Side-chain changes in a minibinder against a Streptomyces substrate-binding protein

The target is a BMP family ABC transporter substrate-binding protein from Streptomyces.

Target sequence: MAGVIGVLVWLLGSDPAAARPPRPVSHVDTATRACLLTSTDSDPGVARTWAAMRQLAAGGTSSVVVQRYHLPDEADGATYVNTLVQLRCSTIVSTGAGARAAVATTLAAGHPRGVRFAVVADRPVAGATRVDPGSVSAQALAGLIGRRERP

Starting binder sequence: DKLPPGEPYIIKFKEGDNVIYIIFMGATSPKELFEKIVSYGRKVLKEFYPDSTEEQFEKLKKEYKEFVKNPSKEGIIDLEKLFQ

This is the structural model for those sequences.
Amino acid sequence: MAGVIGVLVWLLGSDPAAARPPRPVSHVDTATRACLLTSTDSDPGVARTWAAMRQLAAGGTSSVVVQRYHLPDEADGATYVNTLVQLRCSTIVSTGAGARAAVATTLAAGHPRGVRFAVVADRPVAGATRVDPGSVSAQALAGLIGRRERP
Amino acid sequence: DKLPPGEPYIIKFKEGDNVIYIIFMGATSPKELFEKIVSYGRKVLKEFYPDSTEEQFEKLKKEYKEFVKNPSKEGIIDLEKLFQ
């Protein structure tokens, strides 16, 4: 009863990046937030992809934080992706047809600035890196996630 | 009693080292938000506890009710602690 306490988390993401030089503190190589977007959580490709991403975060890539998000069936996929961008995902890795479609819609409307996209799929998506579902690994993702550079 | 359009509500489901985030958007009232959360909450519970019971899901729904009383509130649901 008393052992269940909700933790309030603030997510304020309105950084006006366009007209100003970066703040001096943000010149340090800050943590890369790599976000996995899934639409079918039971798919074996999800487990393999998530394990690979967790391995990167644990394996001494010193600035990588990984988070896993589920895309509900009734959600507007492109809006969901845009929300992940606003939450500061600098890399969005998608698995599953719904998540892939959400990424495709987003990129067709314009590539979000400073965000790298990957799709774990047999089919490519313009503007995203394709990762083969059968061979996804920490090594395969390291180049994608570790390549984050300042815009 | 109305919610701003497009306001994201984030629920974090924690089981050990596994955390799954679900963002709920598009709800226009706390009742609608609760219904969206309940619609997917059973699936998330089964992901972490395939043998979960209806009693356990009812406990989870009570946590959802607390979250929607303050629509700007976000929370972490620690499934191991909830079901001790």

All structures and binding outcomes described here are computational predictions, not measurements.

Trial 1 changes the binder from Y to V at position 21 and from A to I at position 27, and predicted affinity rises. Residue 21, in the binder's second strand, keeps its backbone hydrogen bonds to target R68 and H70 and its packing against Y69, but leaves Q67. Loop residue 27 has no lasting target contact in either form. The binder shifts, its K36 gaining a salt bridge to target E74 and its E47 losing contact with target D41. Valine suits strands and may let this one settle better, though neither change can be credited alone. Both enter the baseline.

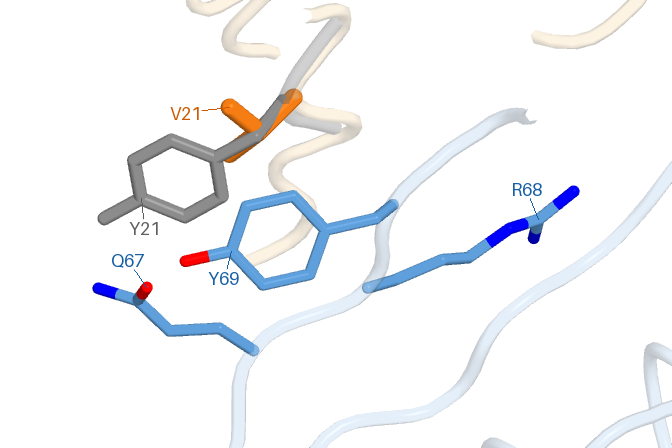
Y to V at position 21 beside target Q67, R68 and Y69, with the old side chain gray, the new one orange and target residues blue. Dashes in these pictures mark polar contacts in a single prediction; the text follows the consensus of the predictions, so the two can differ.

Trial 2, Y to F at position 40, is predicted to bind far worse. From the binder's first helix, tyrosine rests against target H70, P72 and E74 and hydrogen bonds to E74 and the D73 backbone. Phenylalanine retains only H70, in a shifted pose. The missing hydroxyl probably anchors the helix to this target loop.

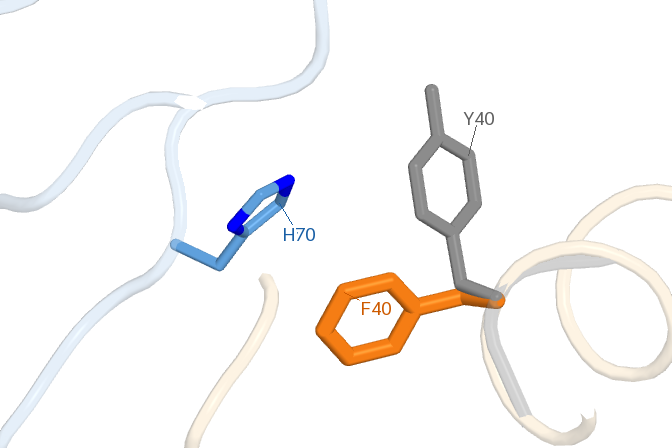
Y to F at position 40 near target H70, with the old binder overlaid on the new pose.

In trial 3, N to S at position 18, predicted affinity falls sharply. This second-strand asparagine hydrogen bonds to W50 and R54 on a target helix. Serine may be too short to reach them, but the variant cannot be placed reliably, so its contacts are unknown.

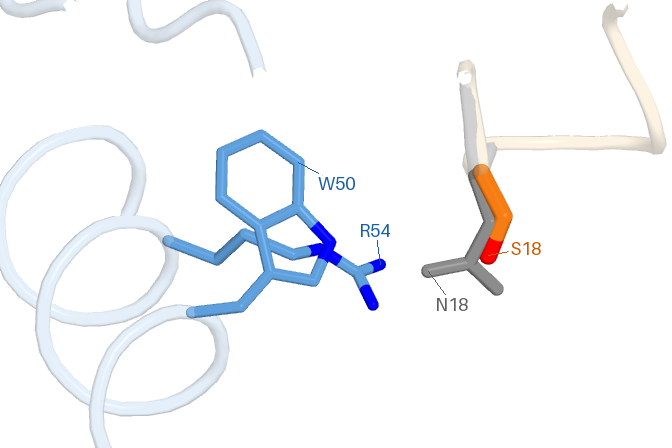
N to S at position 18, with target W50 and R54.

Trial 4 changes I to E at position 20 and ranks far lower. The isoleucine, also in the second strand, lies against target R68. Glutamate could in principle pair with arginine, yet no dependable binding arrangement emerges. The site seems to prefer nonpolar packing to an added charge.

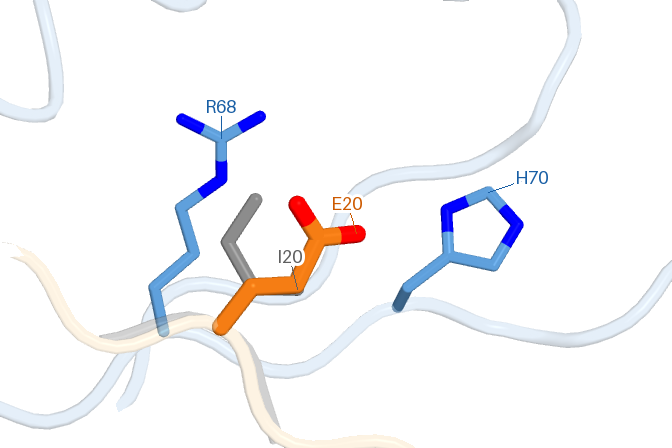
I to E at position 20, overlaid on the baseline pose beside target R68 and H70.

Trial 5, I to Q at position 23, is predicted to impair binding severely. This strand residue nestles against target Y69, Y80 and T83, with a backbone hydrogen bond to Y80. With glutamine the binder's placement becomes uncertain, plausibly because burying an amide against this largely aromatic patch is costly.

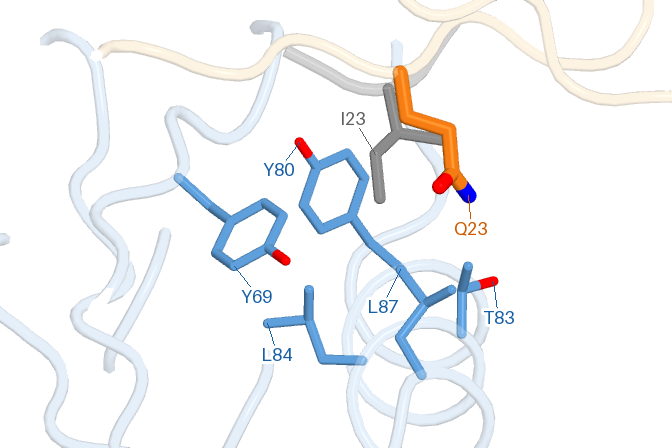
I to Q at position 23, overlaid on the baseline pose among target Y69, Y80, T83, L84 and L87.

With M to N at position 25 in trial 6, predicted affinity decreases greatly. Methionine reaches from a binder loop to T79 and Y80 on a target helix. The variant has no trustworthy pose, and asparagine may simply be too short to cover that surface.

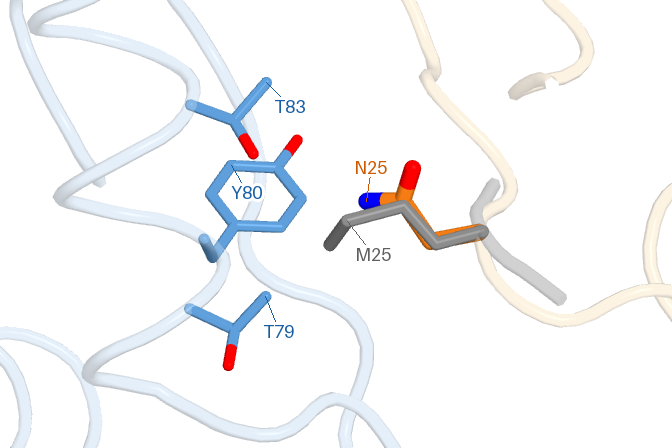
M to N at position 25, overlaid on the baseline pose near target T79, Y80 and T83.

Trial 7 combines K to E at position 43 with E to D at position 47, and ranks much lower. Both sit in the binder's first helix. K43 forms a salt bridge with target D73, whereas E43 only grazes target T40 and H70. Residue 47 keeps its bridge to target R68, but the pose moves and binder I23 loses target T83. Reversing a charge near an acidic loop is the likelier cause, although the changes are not tested separately.

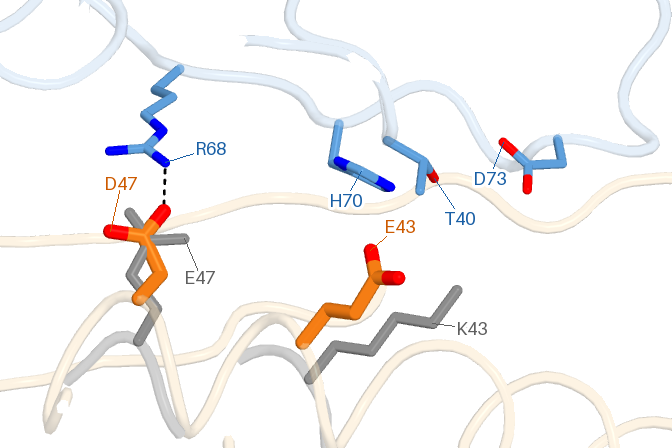
K to E at position 43 and E to D at position 47, with target T40, R68, H70 and D73.

Trial 8, V to A at position 21, is predicted to bind worse. Alanine preserves the backbone bonds to target R68 and H70 and still touches Y69, so the contacts do not explain the drop. Its smaller surface and weaker preference for strands may be responsible.

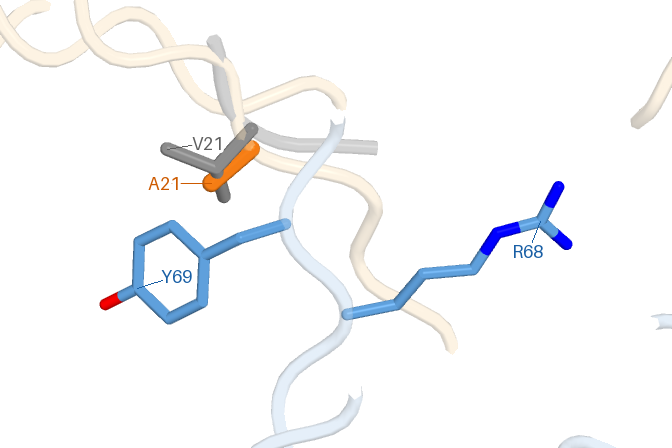
V to A at position 21, with target R68 and Y69.

Trial 9 changes I to W at position 20, and predicted affinity falls. Tryptophan still lies against target R68, but the binder moves. Its V21 gains target Q67, and its Y40 and F48 gain target D41. Meanwhile binder N18 loses its bond to target R54, and binder Y40 loses target P72 and the D73 backbone. The bulky ring appears to force a less favorable fit despite the new contacts.

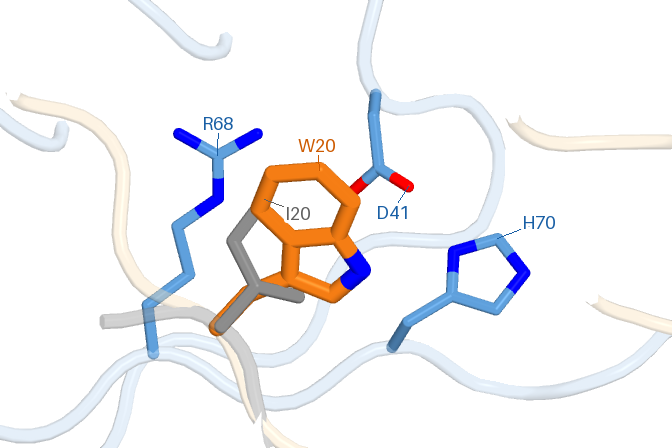
I to W at position 20, with target D41, R68 and H70.

Trial 10, K to I at position 36, ranks far lower. This first-helix lysine both touches target E74 and forms a salt bridge with it. Isoleucine cannot supply the charge, which may explain why the variant finds no reliable placement.

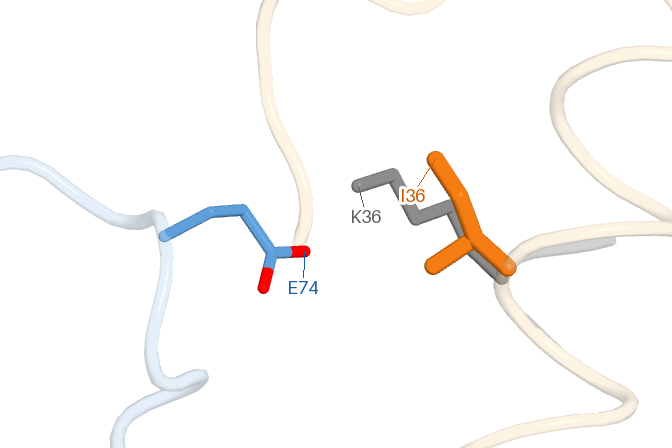
K to I at position 36, overlaid on the baseline pose beside target E74.

Trial 11, M to H at position 25, is predicted to improve binding. Histidine keeps the packing against target T79 and Y80 and adds a hydrogen bond to T83, while binder N18 loses its bond to target R54. Compared with asparagine, histidine suggests that polarity is welcome here if the side chain is also large enough to pack. H25 joins the baseline.

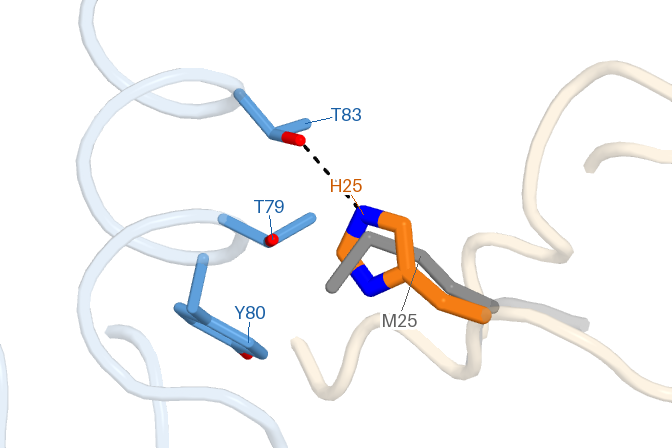
M to H at position 25, with target T79, Y80 and T83.

Trial 12 pairs I to V at position 22 with S to P at position 72, and predicted affinity decreases steeply. Binder I22, in the second strand, sits against target H70 and P72. The binder's own S72 lies in a loop with no persistent target contact. The variant's pose is too uncertain to show which change matters.

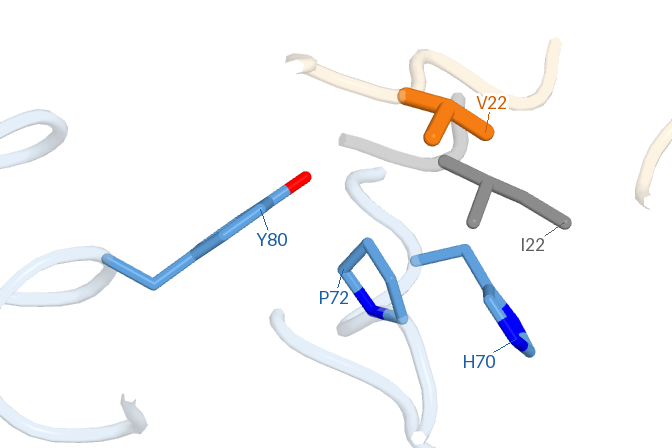
I to V at position 22, with target H70, P72 and Y80.

Trial 13, I to V at position 22 alone, ranks lower than the baseline. The shorter side chain keeps target P72 but loses H70, and the pose shifts, bringing binder H25 into packing contact with target T83. The milder drop suggests that proline adds harm in trial 12, perhaps by straining the binder's loop.

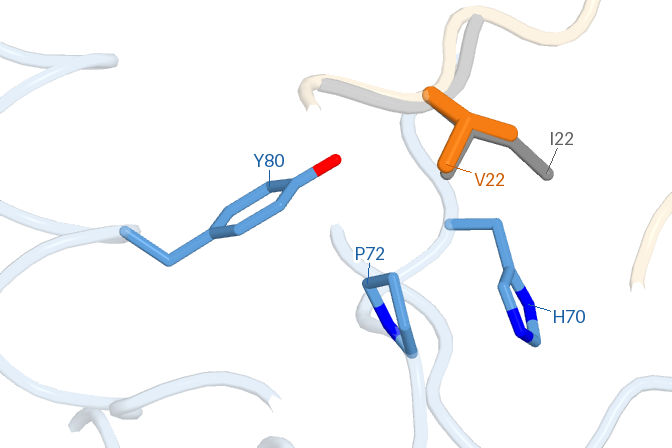
I to V at position 22 near target H70, P72 and Y80, with the old binder overlaid on the new pose.

Trial 14 changes V to F at position 21 and I to M at position 22, and is predicted to bind worse. Phenylalanine keeps valine's contacts and adds target Q67, while methionine holds target H70 but loses P72. As the binder moves, its N18 trades target W50 for R54. Either change could be at fault, though only isoleucine, of the residues tried at 22, spans both partners.

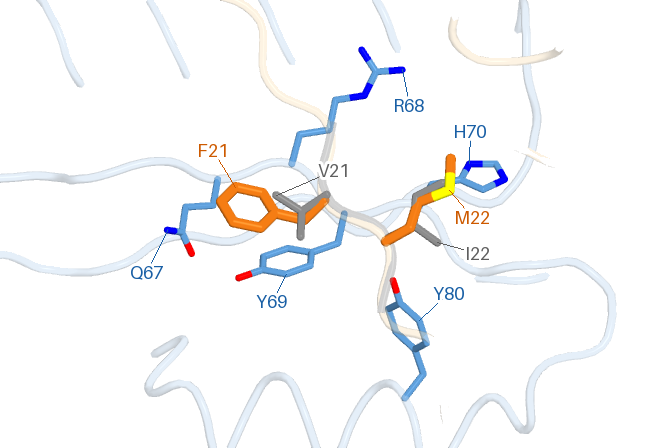
V to F at position 21 and I to M at position 22 near target Q67, R68, Y69, H70 and Y80, with the old binder overlaid on the new pose.

In trial 15, V to T at position 21, predicted affinity falls a long way. Threonine keeps the contacts with target R68, Y69 and H70 and adds a backbone hydrogen bond to Y80, but the pose shifts and binder H25 comes off target Y80. Since threonine and valine are similar in shape, placing a hydroxyl against target Y69 is a plausible cause.

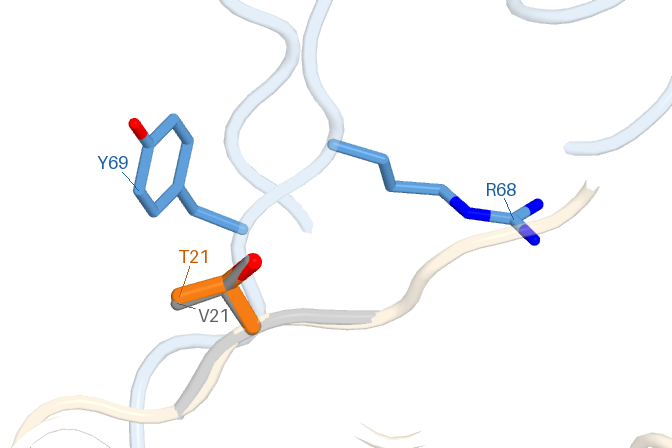
V to T at position 21 near target R68 and Y69, with the old binder overlaid on the new pose.

Trial 16 changes L to I at position 82, and predicted affinity increases. Neither residue, in the binder's third helix, makes sustained contact with the target. Binder H25 gains packing against target T83, but the contacts do not explain how this follows from the change. I82 is carried forward.

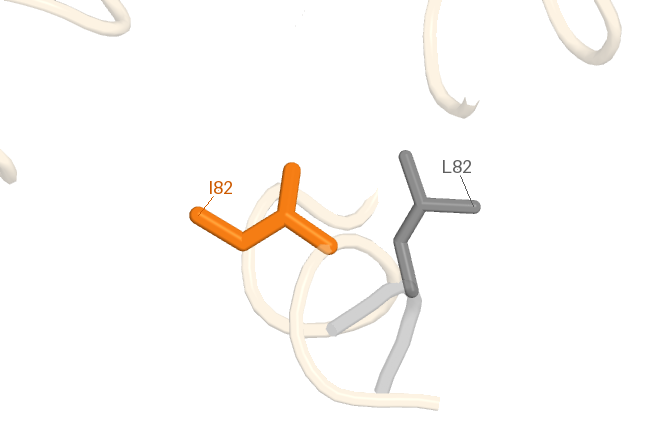
L to I at position 82, with the old binder overlaid on the new pose and no target residue close enough to draw.

The best design carries V21, H25, I27 and I82. It ranks far higher than the start, and its interface is predicted with confidence.

Final binder sequence: DKLPPGEPYIIKFKEGDNVIVIIFHGITSPKELFEKIVSYGRKVLKEFYPDSTEEQFEKLKKEYKEFVKNPSKEGIIDLEKIFQ

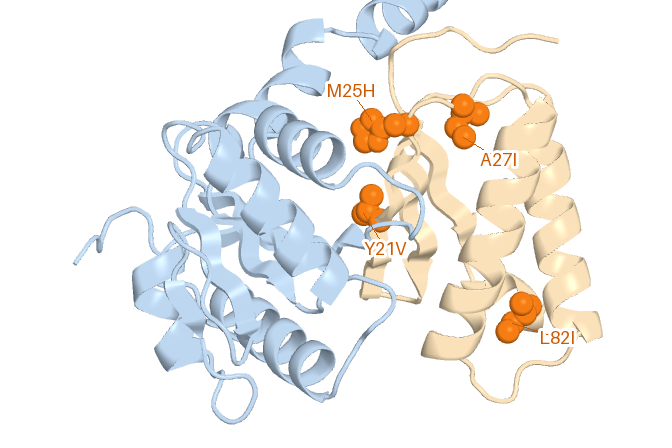
The final complex, with the target pale blue, the binder pale orange and side chains that differ from the start as orange spheres.

The predictions favor a binder strand that pairs backbone to backbone with target R68 and H70 and carries branched, nonpolar side chains. Binder I20 covers target R68, V21 meets target Y69, I22 spans target H70 and P72, and I23 fits against target Y69, Y80 and T83. Binder I10 and F24 add untested contacts with target L87 and P72, respectively. Flanking this core, the preferred residues are asparagine at 18, bonding to target W50, and histidine at 25, both packing and bonding at the target helix around T83.

On the binder's first helix, they favor lysines at 36 and 43 opposite target E74 and D73, with tyrosine at 40 to hydrogen bond to that loop, while E47 pairs with target R68. They argue against polar side chains at 20, 21 and 23, shorter ones at 18, 21, 22 and 25, a bulky ring at 20, and removing the hydroxyl or positive charges that face the target's acidic loop.